# Fitting a minibinder to an LprI-like domain

How does a small protein grip a helical surface where aromatic rings and methionines lie among charged and amide side chains? Covering nonpolar groups is generally favorable, but any polar group buried along with them needs a partner to replace its water. The target posing this problem is a lysozyme inhibitor LprI-like N-terminal domain-containing protein from Xanthomonadaceae.

Target sequence: MSRSLPLAARVTAALLAMAGCTHAQDARDAAPPGSAVHTQYVVNDEWAAAQTALAEAHERLLATLDGNADRPSRLARAVRWQQERWFAYREADCTLIGMLSGAGGDWPAVHGMTCQLEHARQRIDALDASSSCLSALPPGGPMFKRRACLGGLVDEDDQGH

Starting binder, 63 residues: MEEFYNKLFEAYVESKAAKDEELFKKKAEEILKEFPAKNESEYLLQIQGASYLGMQLKISLGN

Predicted complex (target, then binder):
Amino acid sequence: MSRSLPLAARVTAALLAMAGCTHAQDARDAAPPGSAVHTQYVVNDEWAAAQTALAEAHERLLATLDGNADRPSRLARAVRWQQERWFAYREADCTLIGMLSGAGGDWPAVHGMTCQLEHARQRIDALDASSSCLSALPPGGPMFKRRACLGGLVDEDDQGH
Amino acid sequence: MEEFYNKLFEAYVESKAAKDEELFKKKAEEILKEFPAKNESEYLLQIQGASYLGMQLKISLGN
Repeated sequence: MSRSLPLAARVTAALLAMAGCTHAQDARDAAPPGSAVHTQYVVNDEWAAAQTALAEAHERLLATLDGNADRPSRLARAVRWQQERWFAYREADCTLIGMLSGAGGDWPAVHGMTCQLEHARQRIDALDASSSCLSALPPGGPMFKRRACLGGLVDEDDQGH
Repeated sequence: MEEFYNKLFEAYVESKAAKDEELFKKKAEEILKEFPAKNESEYLLQIQGASYLGMQLKISLGN
């Protein structure tokens, strides 16, 4: 009575798996340690974790700025807008770094993703420092002190760009 | 979020083997629907991840 999941659907899936088994799964398992492909898999695991942590740090800062209000403040909107532009900058910077590495094959992609990891870790630190600073301020304090807590996010003007 | 990035990377590897940028774009759109972001921060990072791997695929194919 299982004509809704017939043998033909299982056979189709099995044939696709057999046709691709040496390429799809074996590529990860067959990649020699030290190769660019193996390194890409290793770096991707770290990158996925860093992206998760970065999203959490950014959300924590926004929640600290607005206290979970339904409408974000002007400051929170500016932080969101800067983060969007920071992503575009990171992509461009890390793509260029990979291209300038002089490496062959897939190594430019490895270098680019490593660059993305370093940017992510630095950004997480800056976001968390801002959140901690804001959380230490008395409620209802002046906006100047809240803005000063965000200094690490806008320090490009002072770092000699 | 880690499962999202792992699936995205597998789509990149598959599309690179097929030398097909449109395949990656299609698979990335499907993966984005499969893993809806919980908030805007997650969404931006998902989009950034897809954009970055799409660019790396383009470079890898000489485009």

All structures and effects on binding here are computational predictions, not measurements. Each trial mutates the incumbent, the best design so far. Mutated residues belong to the binder, and the partners they touch belong to the target.

## Trial 1: Tyr52Met

Tyr52, in the binder's third helix, lies against Gly112 and Gln116 and hydrogen-bonds to the Met113 backbone. With Tyr52Met, predicted affinity falls. Methionine touches Trp47, Met113 and Gln116 but loses Gly112 and the hydrogen bond. A flexible chain may fill this space less well than a ring.

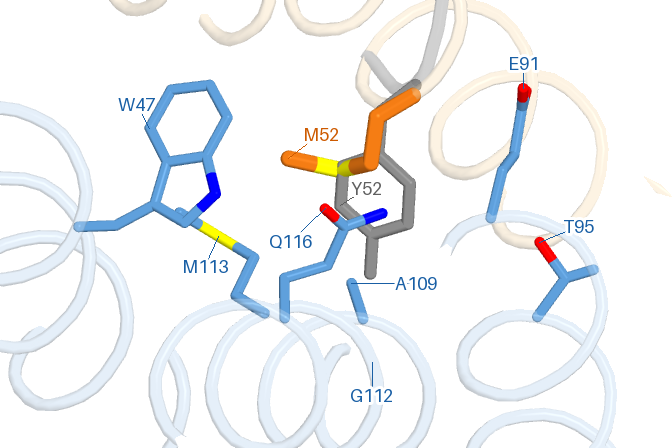
Tyr52Met near the target's Trp47, Met113 and Gln116, with the old side chain gray, the new one orange and target residues blue. The close-ups each come from a single predicted structure, whose polar contacts are dashed; the text follows the consensus of the predictions, so the two can differ.

## Trial 2: Tyr52Lys

Introduced at the same tyrosine, Tyr52Lys compromises predicted affinity. Lysine reaches Trp47, Glu91, Met113 and Gln116 without forming a salt bridge, and the binder's Ser51 loses its hydrogen bond to Glu91. Removing the ring and partly burying a charge probably both cost something.

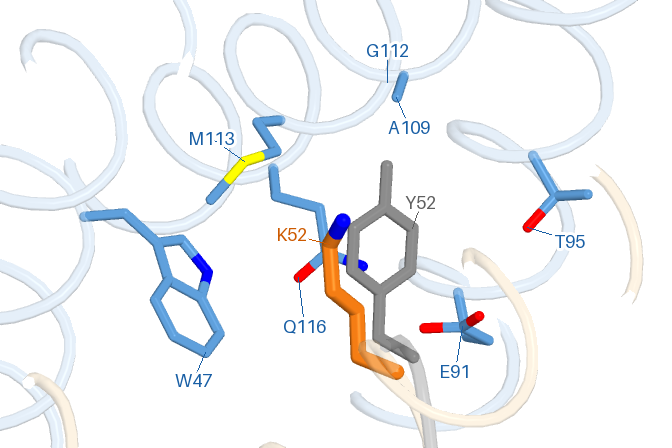
Tyr52Lys beside the target's Trp47, Glu91, Met113 and Gln116.

## Trial 3: Gln48Asn

One turn away, Gln48 rests on Phe87 and hydrogen-bonds to Gln51, Arg90 and Gln116. Gln48Asn is expected to come out ahead of the incumbent, and is carried forward. Asparagine keeps Phe87 and Arg90, trading its other bonds for one to the Phe87 backbone, while the binder's Gln56 gains a bond to Thr95. The shorter amide may suit this particular arrangement of neighbors.

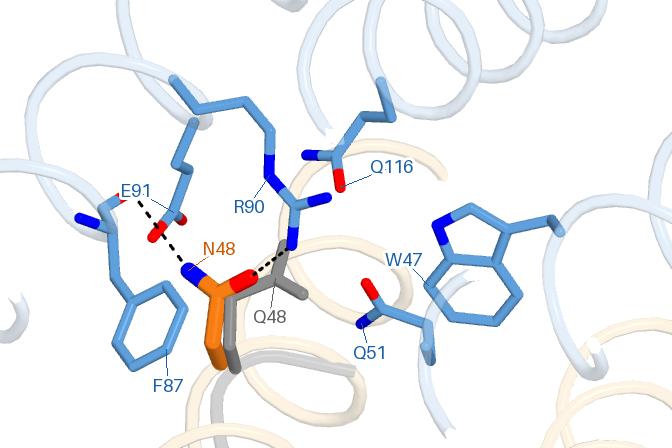
Gln48Asn among the target's Gln51, Phe87, Arg90 and Gln116.

## Trial 4: Ser41Ala

Ser41, early in the third helix, nestles against Ala55, His58 and Glu59, hydrogen-bonding to the histidine and glutamate. Ser41Ala lowers computed affinity. Alanine retains only a contact with Glu59. Since the mutation removes just a hydroxyl, that group's bonds probably matter.

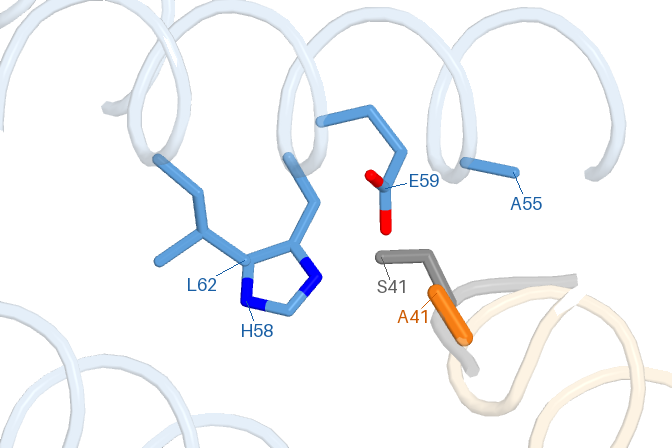
Ser41Ala facing the target's Ala55, His58 and Glu59.

## Trial 5: Asn6Glu and Gly49Leu

Asn6, in the first helix, hydrogen-bonds to Asn44, while Gly49, in the third, only grazes Trp47. Together, Asn6Glu and Gly49Leu severely compromise predicted affinity. Glu6 finds no lasting partner, and Leu49 presses against Trp47 and Gln51. Either the lost bond or crowding where glycine left room could be responsible.

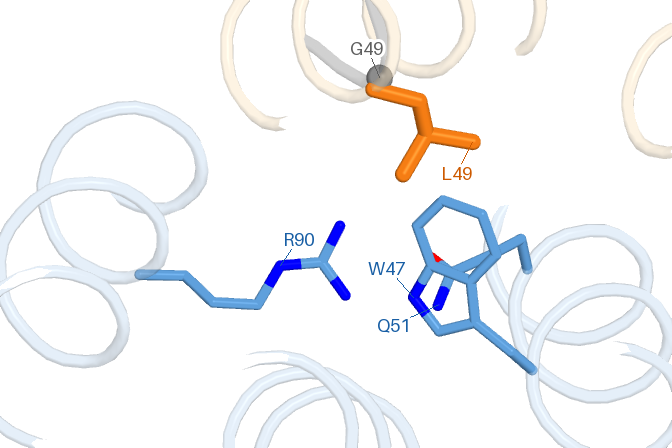
Gly49Leu near the target's Trp47, Gln51 and Arg90.

## Trial 6: Phe9Trp and Val13Trp

Along the first helix, Phe9 contacts Gln40, Tyr41, Asn44 and Met113, and Val13 brushes Tyr41. Phe9Trp with Val13Trp is expected to finish far behind the incumbent. Trp9 keeps Asn44 and Met113, while Trp13 meets Ala24, Gln40 and Tyr41. The binder shifts, and its Asn6 releases Asn44, suggesting that the pair is too bulky for the original fit.

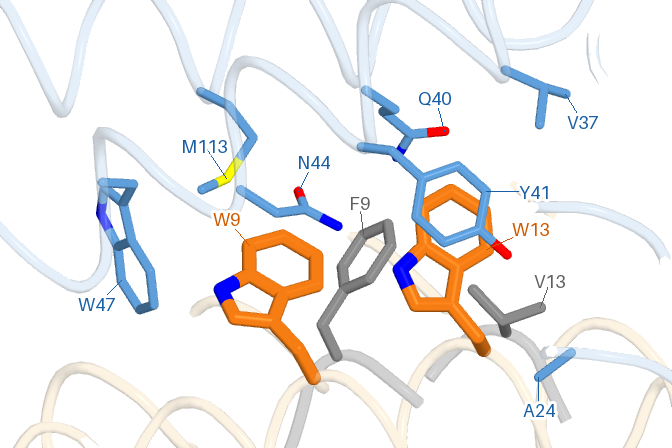
Phe9Trp and Val13Trp by the target's Gln40, Tyr41, Asn44 and Met113.

## Trial 7: Leu44Phe and Asn48Arg

Leu44 lies against Glu84 and Phe87, and Asn48 bonds to Arg90 and the Phe87 backbone. With Leu44Phe and Asn48Arg, modelled affinity falls. Phe44 keeps the same partners, but Arg48 abandons the asparagine's bonds for a salt bridge with Glu91. The binder moves, and its Ser51 loses Glu91. The salt bridge apparently cannot repay the disruption, which could stem from either mutation.

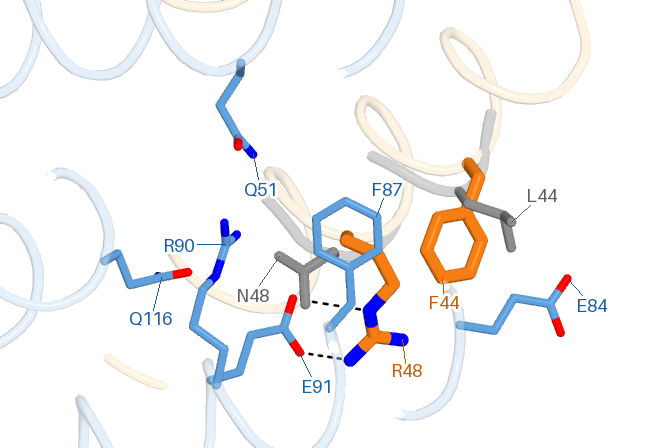
Leu44Phe and Asn48Arg near the target's Glu84, Phe87, Arg90 and Glu91.

## Trial 8: Ser41Arg

Ser41Arg replaces the serine bonded to His58 and Glu59. The resulting predicted affinity is badly compromised. No reliable binding arrangement emerges, so new contacts cannot be assigned. Arginine might seem a natural partner for Glu59, but it is probably too large for this snug position.

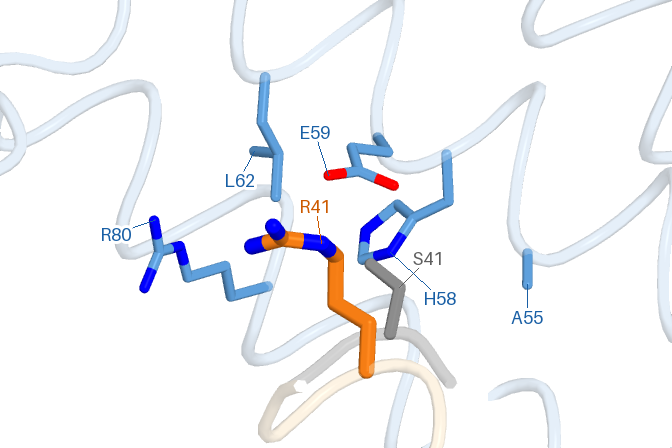
Ser41Arg with the target's His58, Glu59, Leu62 and Arg80.

## Trial 9: Tyr5Phe and Tyr52Phe

Tyr5, in the first helix, contacts Trp47, Ala48 and Gln51. Tyr52 now touches Glu91, Gly112 and Gln116 and bonds to the backbone of Gly112 and Met113. Tyr5Phe with Tyr52Phe should, by prediction, outperform the incumbent, and both are kept.

Phe5 preserves its contacts, while Phe52 sits against Gly112, Met113 and Gln116 without hydrogen bonds. The rings may provide the useful contact, and shedding hydroxyls may make them cheaper to bury. Neither mutation can be credited alone.

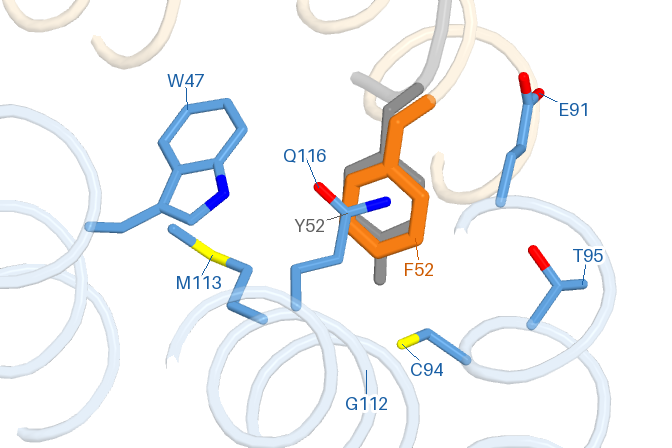
Tyr52Phe beside the target's Gly112, Met113 and Gln116.

## Trial 10: Phe52His

Phe52His changes the ring lying against Gly112, Met113 and Gln116. Predicted affinity drops sharply. Histidine touches Trp47 and hydrogen-bonds to Glu91 and Gln116, but leaves Gly112 and Met113. The binder's Ser51 and Gln56 also lose their bonds to Glu91 and Thr95. As methionine and lysine suggested, this site seems to need a broad, mostly nonpolar ring.

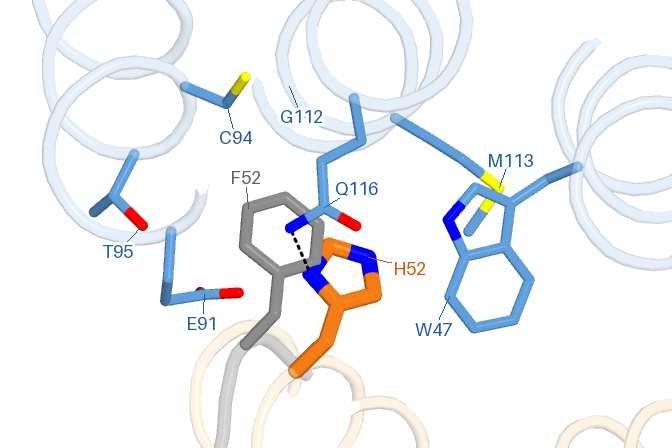
Phe52His among the target's Trp47, Glu91, Met113 and Gln116.

## Trial 11: Ile59Val

Near the binder's C-terminus, Ile59 touches Met99. Ile59Val leaves computed affinity about the same, and the incumbent stays. Valine still reaches Met99, so isoleucine's extra carbon appears dispensable.

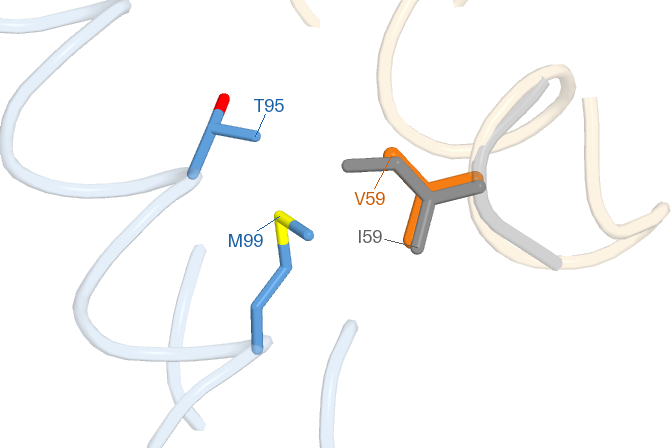
Ile59Val near the target's Thr95 and Met99.

## Trial 12: Lys16Met and Asn39Asp

Lys16, in the first helix, forms a salt bridge with Asp106, and Asn39, in a loop, rests against Glu59. Lys16Met with Asn39Asp is predicted to land far behind the incumbent. Met16 touches Asp106 but cannot pair with its charge, while Asp39 puts a negative charge beside Glu59. Lost attraction and added repulsion are both plausible causes.

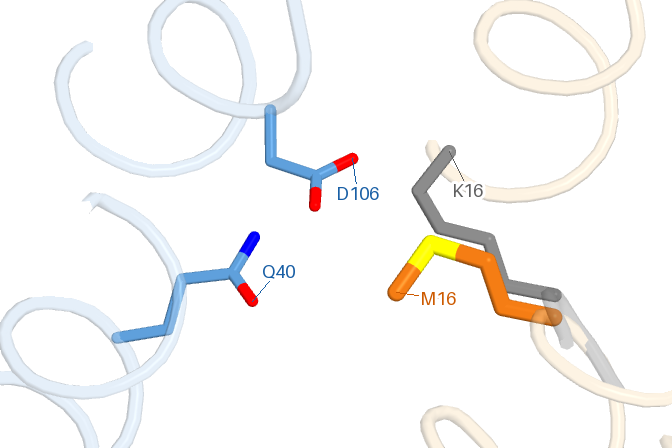
Lys16Met by the target's Gln40 and Asp106.

## Trial 13: Asn48Gln

Asn48Gln restores the original residue where asparagine bonds to Arg90 and the Phe87 backbone. Predicted affinity holds roughly steady, and Asn48 stays. Glutamine recovers its bonds to Gln51, Arg90 and Gln116 and still touches Phe87. Asparagine's earlier advantage may depend on context, since the binder now has phenylalanines at 5 and 52.

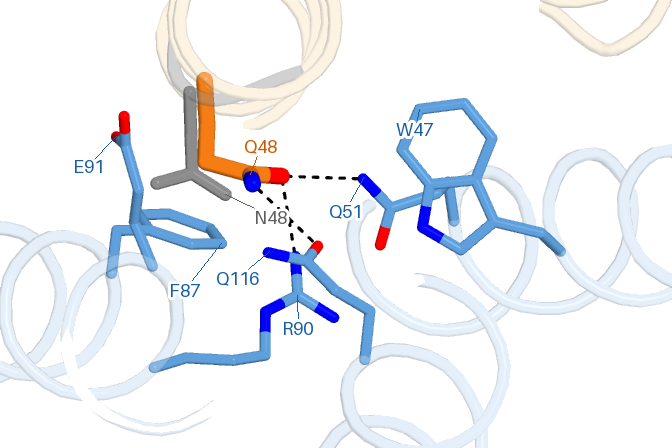
Asn48Gln among the target's Gln51, Phe87, Arg90 and Gln116.

## Trial 14: Leu45Ala

Leu45, in the third helix, contacts Gln51, Leu54, Ala55 and Phe87. Leu45Ala improves predicted affinity and joins the incumbent. The side-chain contacts vanish, but the Ala45 backbone hydrogen-bonds to Gln51, and the binder's Glu2 settles against Thr52. Perhaps the smaller residue lets the helices seat better, although the contacts do not fully explain the gain.

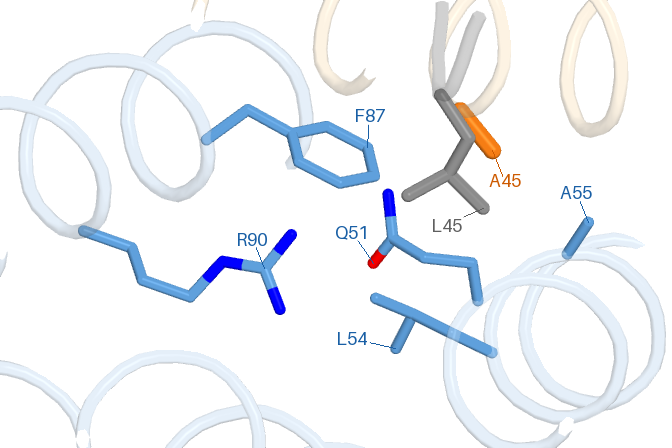
Leu45Ala facing the target's Gln51, Leu54, Ala55 and Phe87.

## Trial 15: Asn48Tyr and Phe52Trp

Asn48 bonds to Phe87 and Arg90, and Phe52 covers Gly112, Met113 and Gln116. Asn48Tyr with Phe52Trp is expected to finish about level with the incumbent, and neither is adopted. Tyr48 lies against Glu84 and Phe87 without the hydrogen bonds. Trp52 keeps the phenylalanine's partners and adds Trp47, Glu91, Cys94 and Thr95. Wider contact may offset the lost bonds, or both mutations may be neutral.

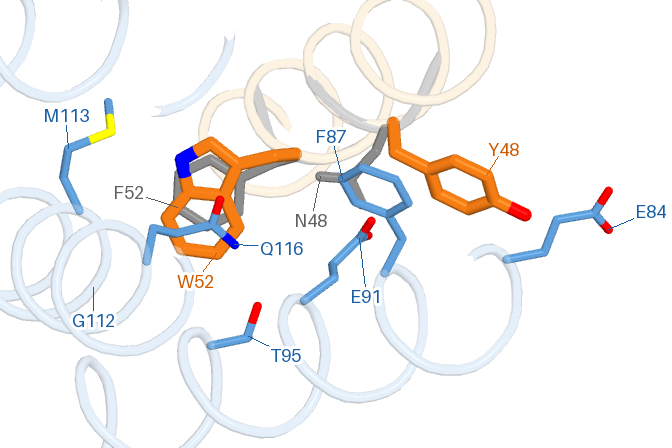
Asn48Tyr and Phe52Trp near the target's Glu84, Phe87, Thr95 and Met113.

## Trial 16: Leu53Lys

Leu53, in the third helix, leans on Trp47. With Leu53Lys, modelled affinity barely moves, and leucine stays. Lysine also touches Trp47, probably through its hydrocarbon stem, while small contact gains and losses elsewhere seem to balance.

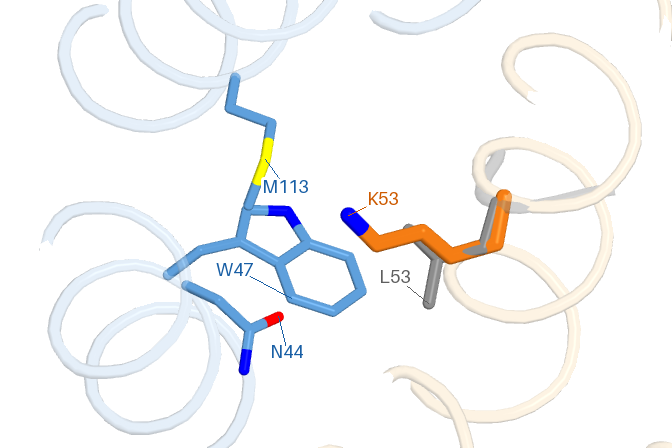
Leu53Lys near the target's Asn44, Trp47 and Met113.

## The resulting design

The best design overall carries Tyr5Phe, Leu45Ala, Gln48Asn and Tyr52Phe. It is predicted to bind far better than the starting design, with a confidently modelled interface.

Final binder: MEEFFNKLFEAYVESKAAKDEELFKKKAEEILKEFPAKNESEYLAQINGASFLGMQLKISLGN

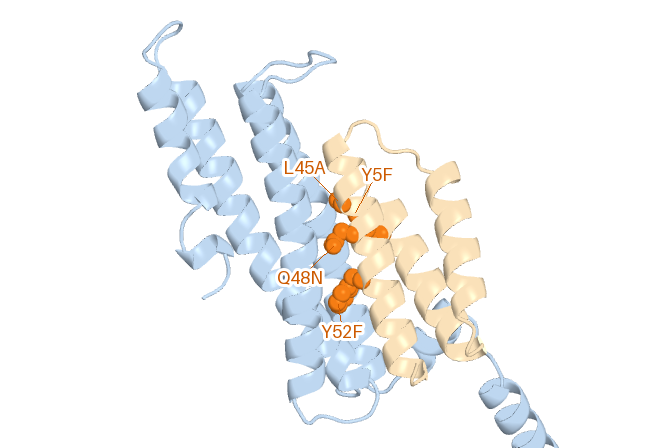
The final complex, with the target pale blue, the binder pale orange and side chains that differ from the start as orange spheres.

## What this target wants

The predictions favor a large, mostly nonpolar ring at binder position 52, against the target's Gly112, Met113 and Gln116, with phenylalanines at 5 and 9 covering the region around the target's Trp47 and Tyr41. They favor small residues earlier in the third helix: serine at 41, bonded to the target's His58 and Glu59, and alanine at 45. Either asparagine or glutamine serves at 48, beside the target's Phe87 and Arg90. Positions 53 and 59 tolerate the substitutions tried.

They disfavor methionine, lysine or histidine at 52, and alanine or especially arginine at 41. Paired mutations suggest, less certainly, keeping the binder's Lys16 opposite the target's Asp106 and its Asn6 opposite Asn44. They also caution against a negative charge at 39, arginine at 48, and extra bulk at 9, 13, 44 or 49.